Substitutions in a minibinder against an NlpC/P60 domain

The target is an NlpC/P60 domain-containing protein from the Microgenomates group.

Target sequence: MSREVLEEITSLFSGVKYDFNSGPLIERAEHIFEVGLNCQLLAHIALEELGYGLPKDMRSKELYEDTDFTFPIDPEVDGWRPGDILFTYQRPDNFDPKFLHMSVCIAVEAGAPHFLHALKFKDSERDAVTVWQLEDFERSNVHEHIISAKRVR

Starting binder sequence: ESLIRLNFGSEEKREIYDYQKKRLNALLAEEGVPPVSDDDFAVFFIIFLAQRVALGYPSFDEDPDGARRELDRFIDAVAEVLVRHANQ

Predicted starting complex, target first:
Amino acid sequence: MSREVLEEITSLFSGVKYDFNSGPLIERAEHIFEVGLNCQLLAHIALEELGYGLPKDMRSKELYEDTDFTFPIDPEVDGWRPGDILFTYQRPDNFDPKFLHMSVCIAVEAGAPHFLHALKFKDSERDAVTVWQLEDFERSNVHEHIISAKRVR
Amino acid sequence: ESLIRLNFGSEEKREIYDYQKKRLNALLAEEGVPPVSDDDFAVFFIIFLAQRVALGYPSFDEDPDGARRELDRFIDAVAEVLVRHANQ
């Protein structure tokens, strides 16, 4: 399935806004609809729908540093699987794991992974929720640095 | 073998999934478009479920008829996108 088709299908929904402060401890759907969500909250939602439950107090830093529920993978050796977590970063020289961006692999098509994530678009009326391939991260000026990939136990 | 594992917390959700996959492929067949792969359909279904929570709609458990209507509309729209791209 092409990236253009994925983008069109993802855009069939009404916009959900990016909200930095709406993280994984938000449980109410009305909050997400009225205020928005961040990348960590969407990652938890996607993982749960894929059959993986992680503690909701595990944000980007906790998941990046975790060894109890997840383990690091090398995608070039291990390949990608649905439920894998991608950590990316905006700036290489001021690394702080609290600000890692999270995306969840939801499908692998002919070896190419597809990542569901929420991000802040410059156009505030655009939907926050989208599906990217690896080349989209490479083209991004804000998420181009792949830091880590992890798999749920 | 499918690379995607879906959580069907109920037999009702599994039945809905199977029905909508058949329905999408029937819509595509009417237009001479090949069926979608099992993995592609799983991606569409995951996108629907994740964004439905994000849009604040009631779950399948809370409003099964409403969820079915919205899923019907989504699958119809997916079919239209796929048919349009096949004809380009």

All structures and outcomes here are computed predictions, and none has been checked by experiment.

Q: What does F44Y+E70L, in the binder's second and third helices, do to the starting template?

A: It brings a large predicted gain, and the variant becomes the template. Tyr44 lies against target Met1 and Ile9, as Phe44 does, while neither Glu70 nor Leu70 makes a steady contact. The binder shifts, bringing its Ala50 onto target Leu42 and its Leu55 away from target Ser14. The added hydroxyl or the removed charge may favor this seating, but their effects cannot be separated.

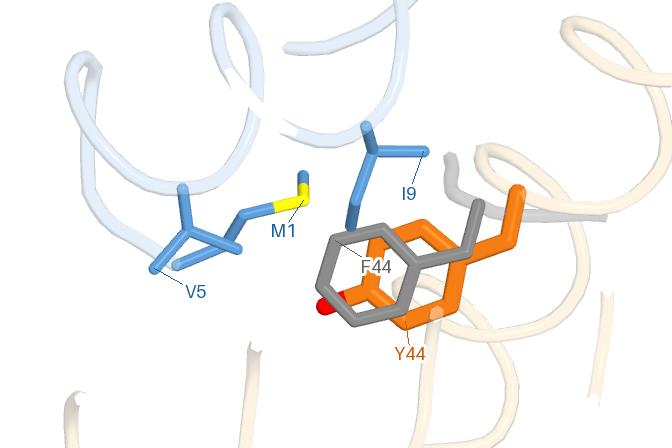
F44Y is shown with target Met1, Val5 and Ile9, with the old side chain gray, the new one orange and target residues blue. Here and below, any dashes link polar atoms that lie close in one sampled model; a bond that most other predictions lack is treated as absent in the text.

Q: How does Y57E, in a binder loop, fare?

A: The result is a predicted loss. Tyr57 hydrogen-bonds to the backbone of target Lys17, whereas Glu57 finds no lasting partner. Packing against target Leu42 and Val129 also disappears, suggesting that the tyrosine helps position the neighboring helix in a way a shorter, charged side chain cannot.

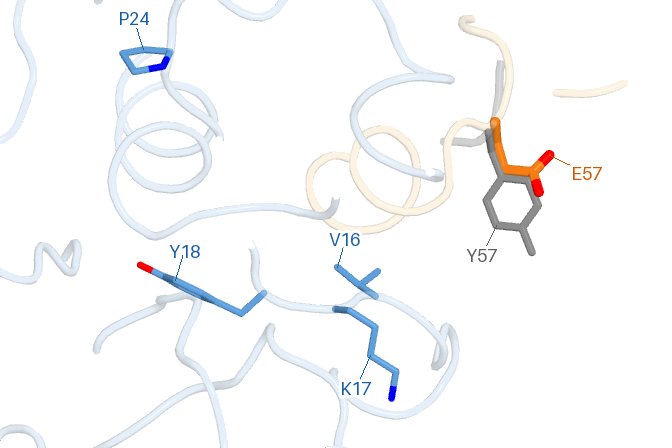
Y57E is shown with target Val16, Lys17 and Tyr18.

Q: What follows from L55A in the binder's second helix?

A: A predicted gain follows, and Ala55 enters the template. Leu55 rests on target Phe13, while Ala55 only grazes target Ala29. Binder Tyr57 now packs against Phe13, so trimming the leucine may make room for the two aromatic rings to meet.

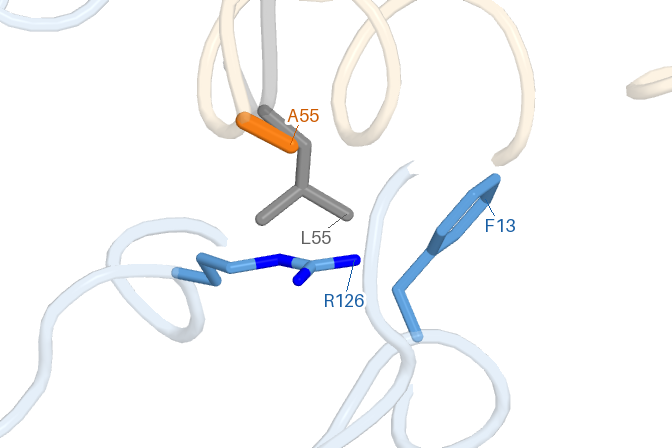
L55A is shown with target Phe13 and Arg126.

Q: What happens with E62W in a binder loop?

A: This variant shows a large predicted loss. Glu62 only brushes target Leu25, while Trp62 settles against target Leu25 and Ile26. However, the salt bridge from binder Arg73 to target Asp19 breaks. The bulky ring may win its new contacts at the expense of the surrounding fit.

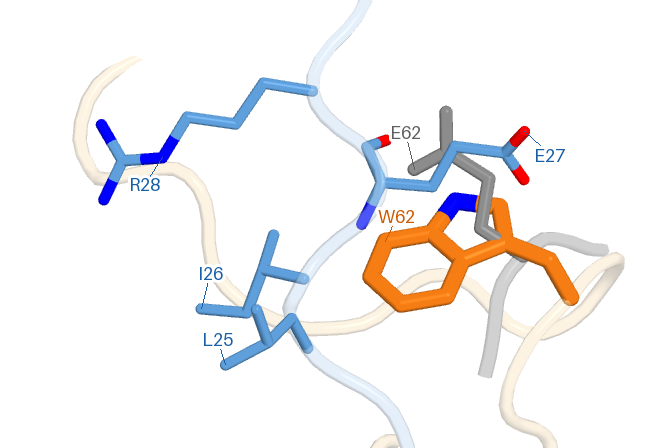
E62W is shown with target Leu25, Ile26, Glu27 and Arg28.

Q: How does I4L+V53A+Y57H+G66Q compare with the template?

A: It gives a large predicted loss. In the binder's loops, Leu4 gives up Ile4's contacts with target Leu50 and Pro82. His57 touches target Phe13 and Phe20 but lacks the tyrosine's hydrogen bonds to the backbone of Val16, Lys17 and Tyr18. In the binder's helices, Ala53 still meets target Ile45, and Gln66 has no steady partner. Weaker loop anchoring is plausible, though no single substitution can be blamed.

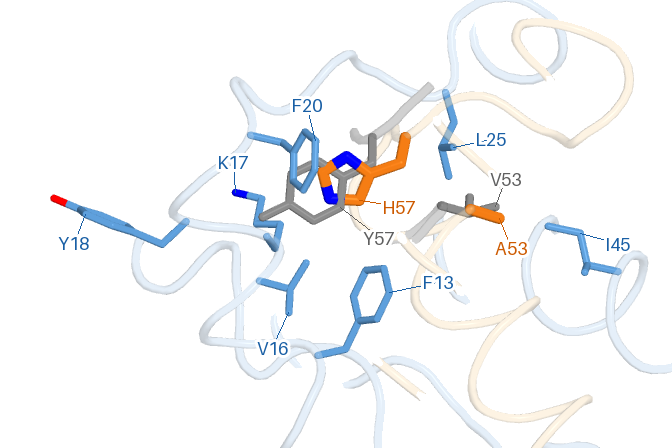
Y57H+V53A is shown with target Phe13, Val16, Lys17, Tyr18, Phe20 and Ile45.

Q: What is the effect of L6N+V43M, in the binder's opening loop and second helix?

A: The pair causes a large predicted loss. Asn6 drops a faint contact with target Glu49. Met43 keeps the valine's target partners, Met1 and Ile106, and also reaches target Leu6, Ala107 and His114. The binder shifts, and its Asn7 and Gln51 lose hydrogen bonds to the backbone of target Glu49 and Val129, respectively. The longer methionine may push the helix out of place.

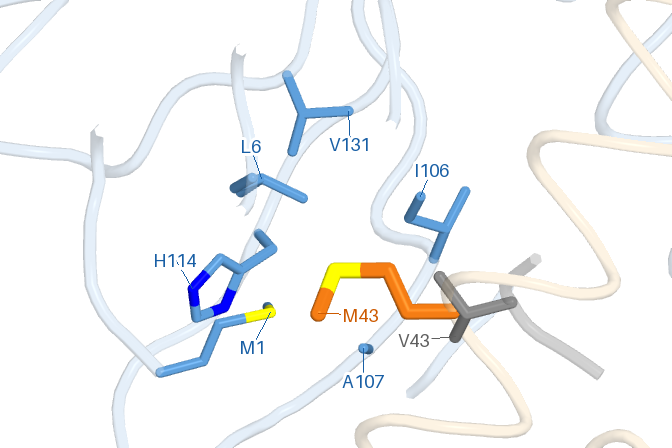
V43M is shown with target Met1, Leu6, Ile106, Ala107 and His114.

Q: What does V53A, in the binder's second helix, do alone?

A: It produces a predicted loss. Val53 sits against target Ile45, whereas alanine scarcely reaches Ile45 or Ile32. Binder Ala50 and Ala54 come away from target Leu116 and Val129, and the salt bridge to target Asp19 goes. In this template, valine's extra bulk seems to support the helix.

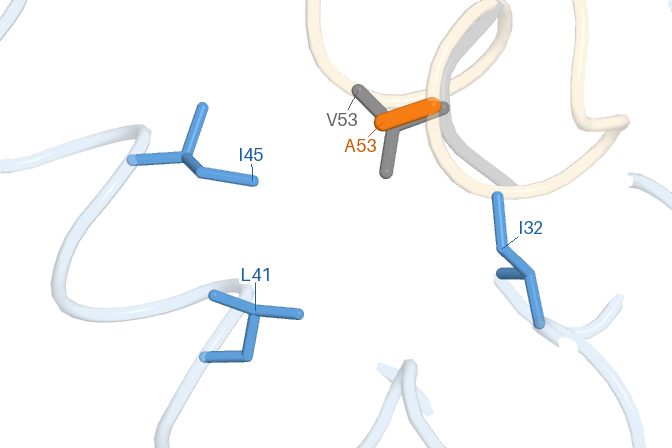
V53A is shown with target Ile32, Leu41 and Ile45.

Q: How does the binder respond to L70T+V81K in its third helix?

A: The predicted loss is large. Leu70 by now lies against target Phe13 and Phe20, but the smaller, polar Thr70 only skims Phe13. Lys81 touches target Glu8, as valine does, without gaining a salt bridge. The binder moves and loses contacts with target Leu116 and Val129. Poorer coverage of the aromatic rings is a possible cause, although neither substitution is tested alone.

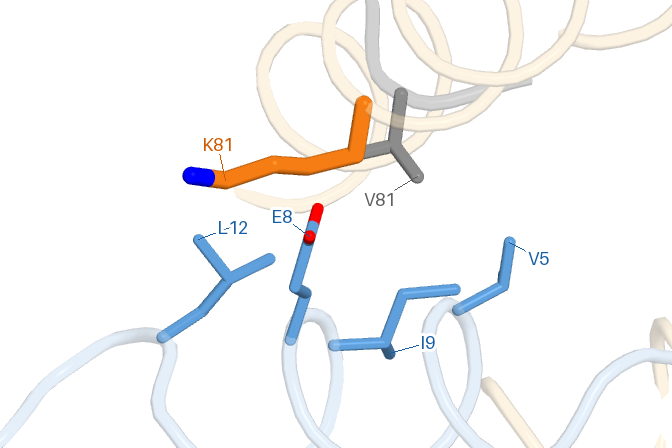
V81K is shown with target Val5, Glu8, Ile9 and Leu12.

Q: What comes of I46Y+L49I in the binder's second helix?

A: A large predicted loss results. In the template, Ile46 meets target Leu50 and Leu49 meets target Glu49. The variant cannot be placed reliably on the target, so its contacts are unknown. Tyrosine may be too bulky at position 46, but that remains a guess.

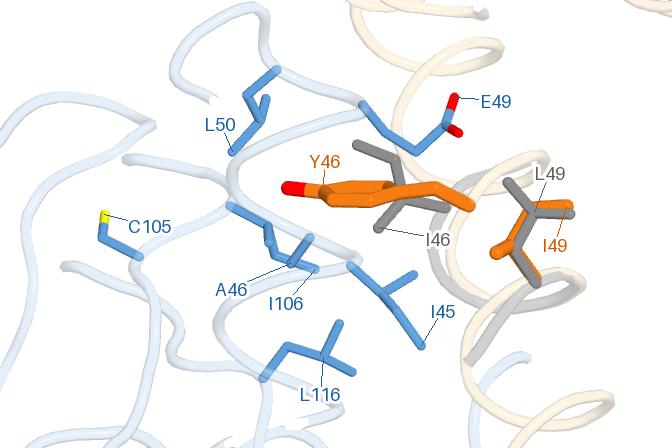
I46Y+L49I is overlaid on the template's pose, with target Glu49, Leu50, Ile106 and Leu116.

Q: What about F74Y+V81M in the binder's third helix?

A: This is a large predicted loss. Phe74 nestles against target Ile9, Leu12 and Phe13, while Tyr74 makes only glancing contacts. Met81 extends beyond target Glu8 to Val5 and Ile9, yet contacts with target Leu116 and Val129 are lost. The tyrosine hydroxyl may suit this hydrophobic patch poorly, though methionine could also contribute.

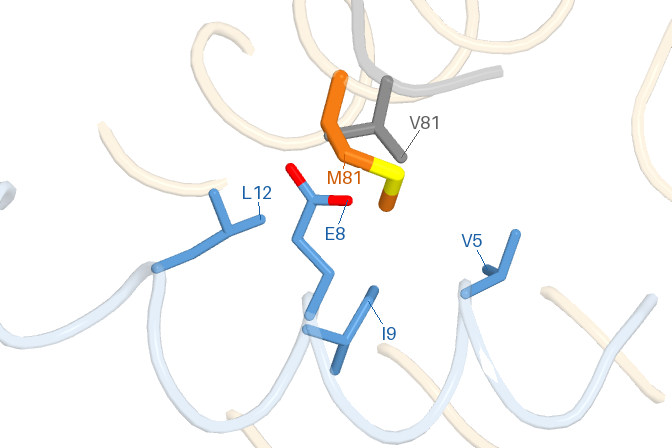
V81M is shown with target Val5, Glu8, Ile9 and Leu12.

Q: How do the binder loop substitutions Y57F+D63N perform?

A: They lead to a large predicted loss. Phe57 still touches target Lys17, but loses the tyrosine's backbone hydrogen bonds and its packing with target Phe13 and Tyr18. Asn63 lacks the hydrogen bond from Asp63 to target Ser22. Both substitutions roughly preserve shape, which suggests that polar chemistry matters in this loop.

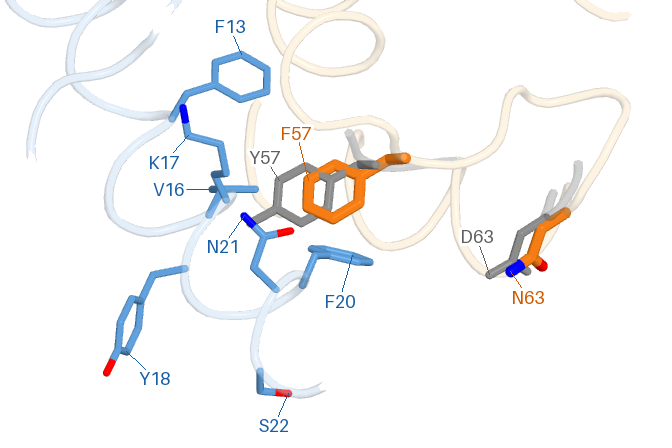
Y57F+D63N is shown with target Phe13, Val16, Lys17, Tyr18 and Ser22.

Q: What does G9K do in the binder's opening loop?

A: It yields a predicted loss. Gly9 has no steady partner, while Lys9 forms a salt bridge with target Glu48. Meanwhile, binder Arg73 loses its bridge to target Asp19. This exchange does not clearly explain the outcome; the loop may need glycine's backbone freedom.

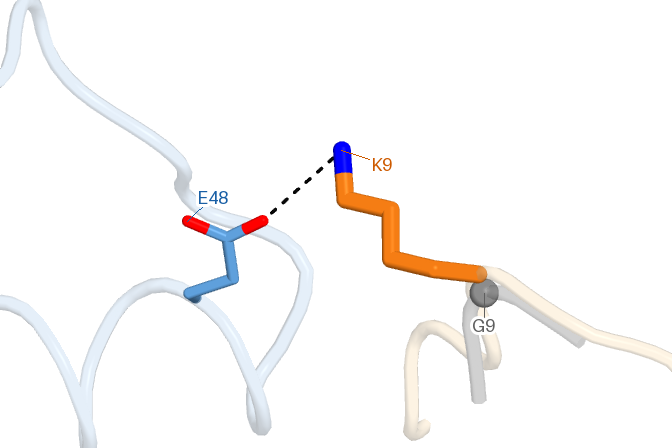
G9K is shown with target Glu48.

Q: Where does R5E+E62N+R69Q+V78T leave the binder?

A: The variant suffers a large predicted loss. Binder loop positions 5 and 62 make only faint contacts before and after. In the third helix, Gln69 loses the arginine's packing against target Phe20, and Thr78 keeps the valine's contact with target Ile9 but brings a polar group to it. Contacts with target Leu116, Val129 and Asp19 also go. Each substitution's share is unresolved.

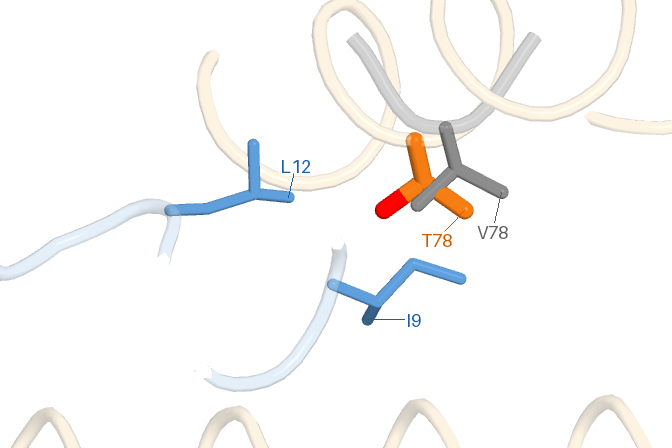
V78T is shown with target Ile9 and Leu12.

Q: How does I4L+L49M, in the binder's opening loop and second helix, turn out?

A: It ends in a large predicted loss. Leu4 retains target Leu50 and Pro82 as partners, and Met49 retains target Glu49, so the direct contacts offer no explanation. Binder Ala50 and Ala54 do leave target Leu116 and Val129, hinting that side-chain shape affects how the helix sits.

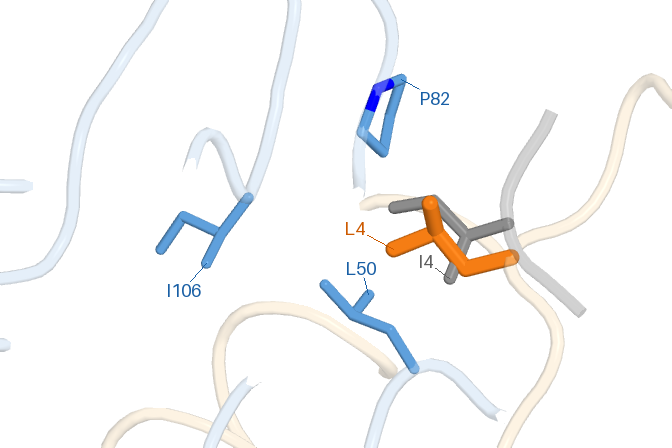
I4L is shown with target Leu50, Pro82 and Ile106.

Q: What is the outcome of K13I+R73K in the binder's first and third helices?

A: The outcome is a large predicted loss. Lys13 and Arg73 form salt bridges with target Glu49 and Asp19, respectively, and neither replacement holds a contact. Isoleucine has no charge, and lysine lacks arginine's reach and broad hydrogen-bonding tip. Either change may contribute, as may lost packing against target Leu116 and Val129.

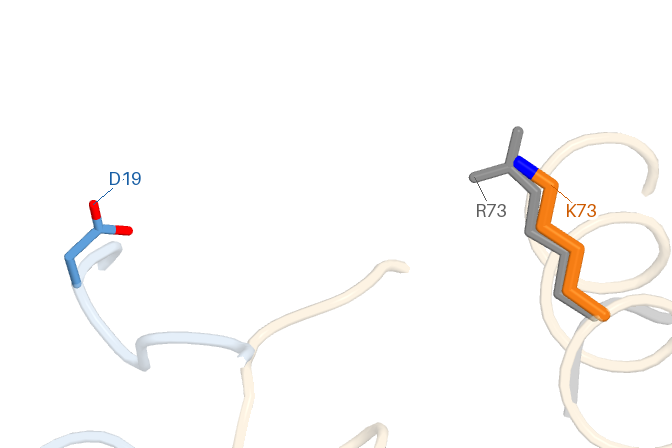
R73K is shown with target Asp19.

Q: What does F45Y+I46L+L49V+V53A do along the binder's second helix?

A: It delivers a predicted gain, and all four substitutions join the template. Leu46 packs against target Glu49 and Ile106, where Ile46 meets Leu50. Val49 keeps the contact with target Glu49, and Tyr45 brushes that residue, whereas Phe45 has no steady partner. Binder Ile4 gains target Ala107, and binder Asn7 gains target Gly51. Ala53 hardly reaches target Ile45, and binder Lys13 and Ala54 lose their links to target Glu49 and Val129. Since V53A alone is a predicted loss, the other substitutions probably compensate by repacking the helix.

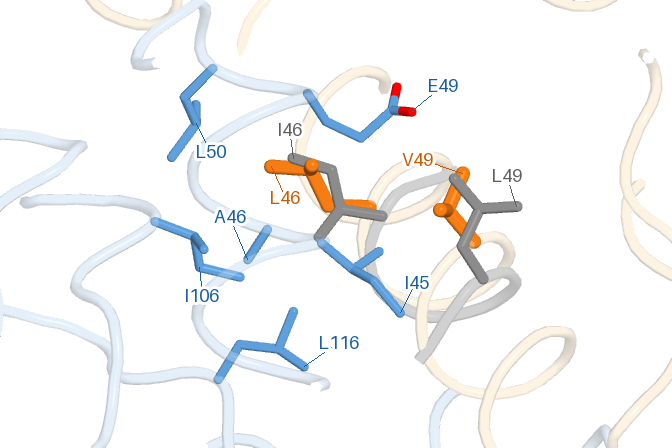
I46L+L49V is shown with target Glu49, Leu50, Ile106 and Leu116.

Q: How does Y45R+F74Y, in the binder's second and third helices, fare?

A: It incurs a large predicted loss. Arg45 turns a faint contact with target Glu49 into a salt bridge, and Tyr74 adds target Phe13 to its partners Ile9 and Leu12. However, binder Asn7 loses its backbone hydrogen bond to target Glu49, and binder Ile4 and Ile47 leave target Ala107 and Thr10. Arginine may disturb the opening loop, or the hydroxyl at position 74 may be costly to bury.

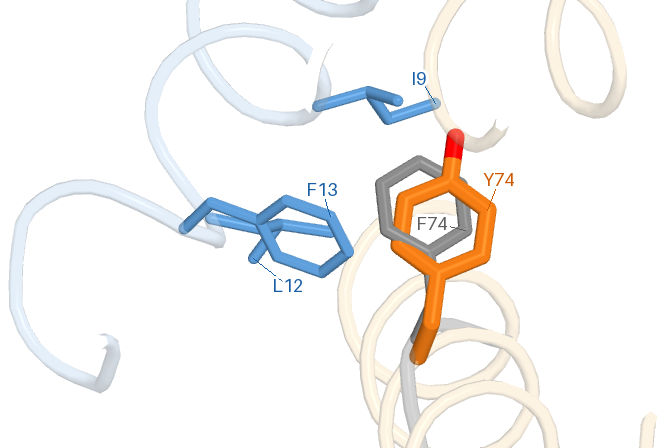
F74Y is shown with target Ile9, Leu12 and Phe13.

The best design overall carries F44Y+F45Y+I46L+L49V+V53A+L55A+E70L. It shows a large predicted gain over the start, and its interface is modelled with confidence.

Final binder sequence: ESLIRLNFGSEEKREIYDYQKKRLNALLAEEGVPPVSDDDFAVYYLIFVAQRAAAGYPSFDEDPDGARRLLDRFIDAVAEVLVRHANQ

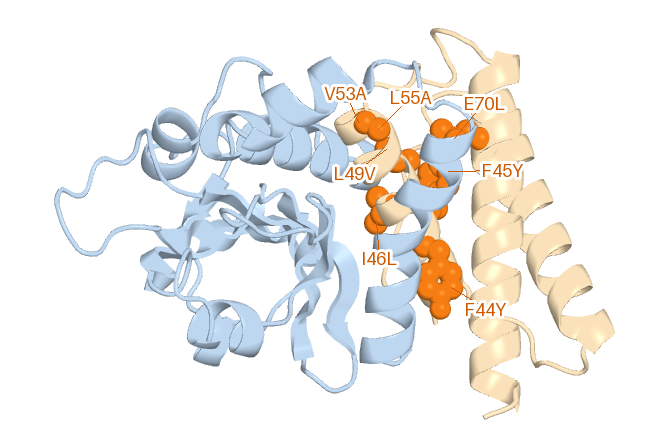
The final complex is shown with the target pale blue, the binder pale orange and side chains that differ from the start as orange spheres.

The predictions favor a binder that covers the target's hydrophobic Ile9, Leu12, Phe13 and Phe20 with aromatic and aliphatic side chains, here Tyr44, Ile47, Phe48, Leu70, Phe74 and Val78. They also favor modest hydrophobic residues at binder positions 43, 46 and 49, facing target Met1, Ile106 and Glu49. Binder Ala50 fits against target Leu42 and Leu116, and alanine is preferred to leucine at position 55.

Around this core, the favored design keeps Ile4 against target Pro82, Gly9 in the opening loop, and Tyr57 against target Phe13 and Lys17, although the tyrosine's earlier hydrogen bonds are not evident in the final model. Polar links run from binder Asn7 and Gln51 to the target backbone, and from binder Arg84 and His85 to target Glu8.

The predictions disfavor Glu57, Trp62 and Lys9 in the binder, each tested alone. Combined substitutions suggest, less firmly, avoiding other replacements of Tyr57, larger side chains at 43 and 46, and hydroxyl groups at 70, 74 and 78. An added contact or salt bridge is no assurance of a predicted gain when the fit elsewhere suffers.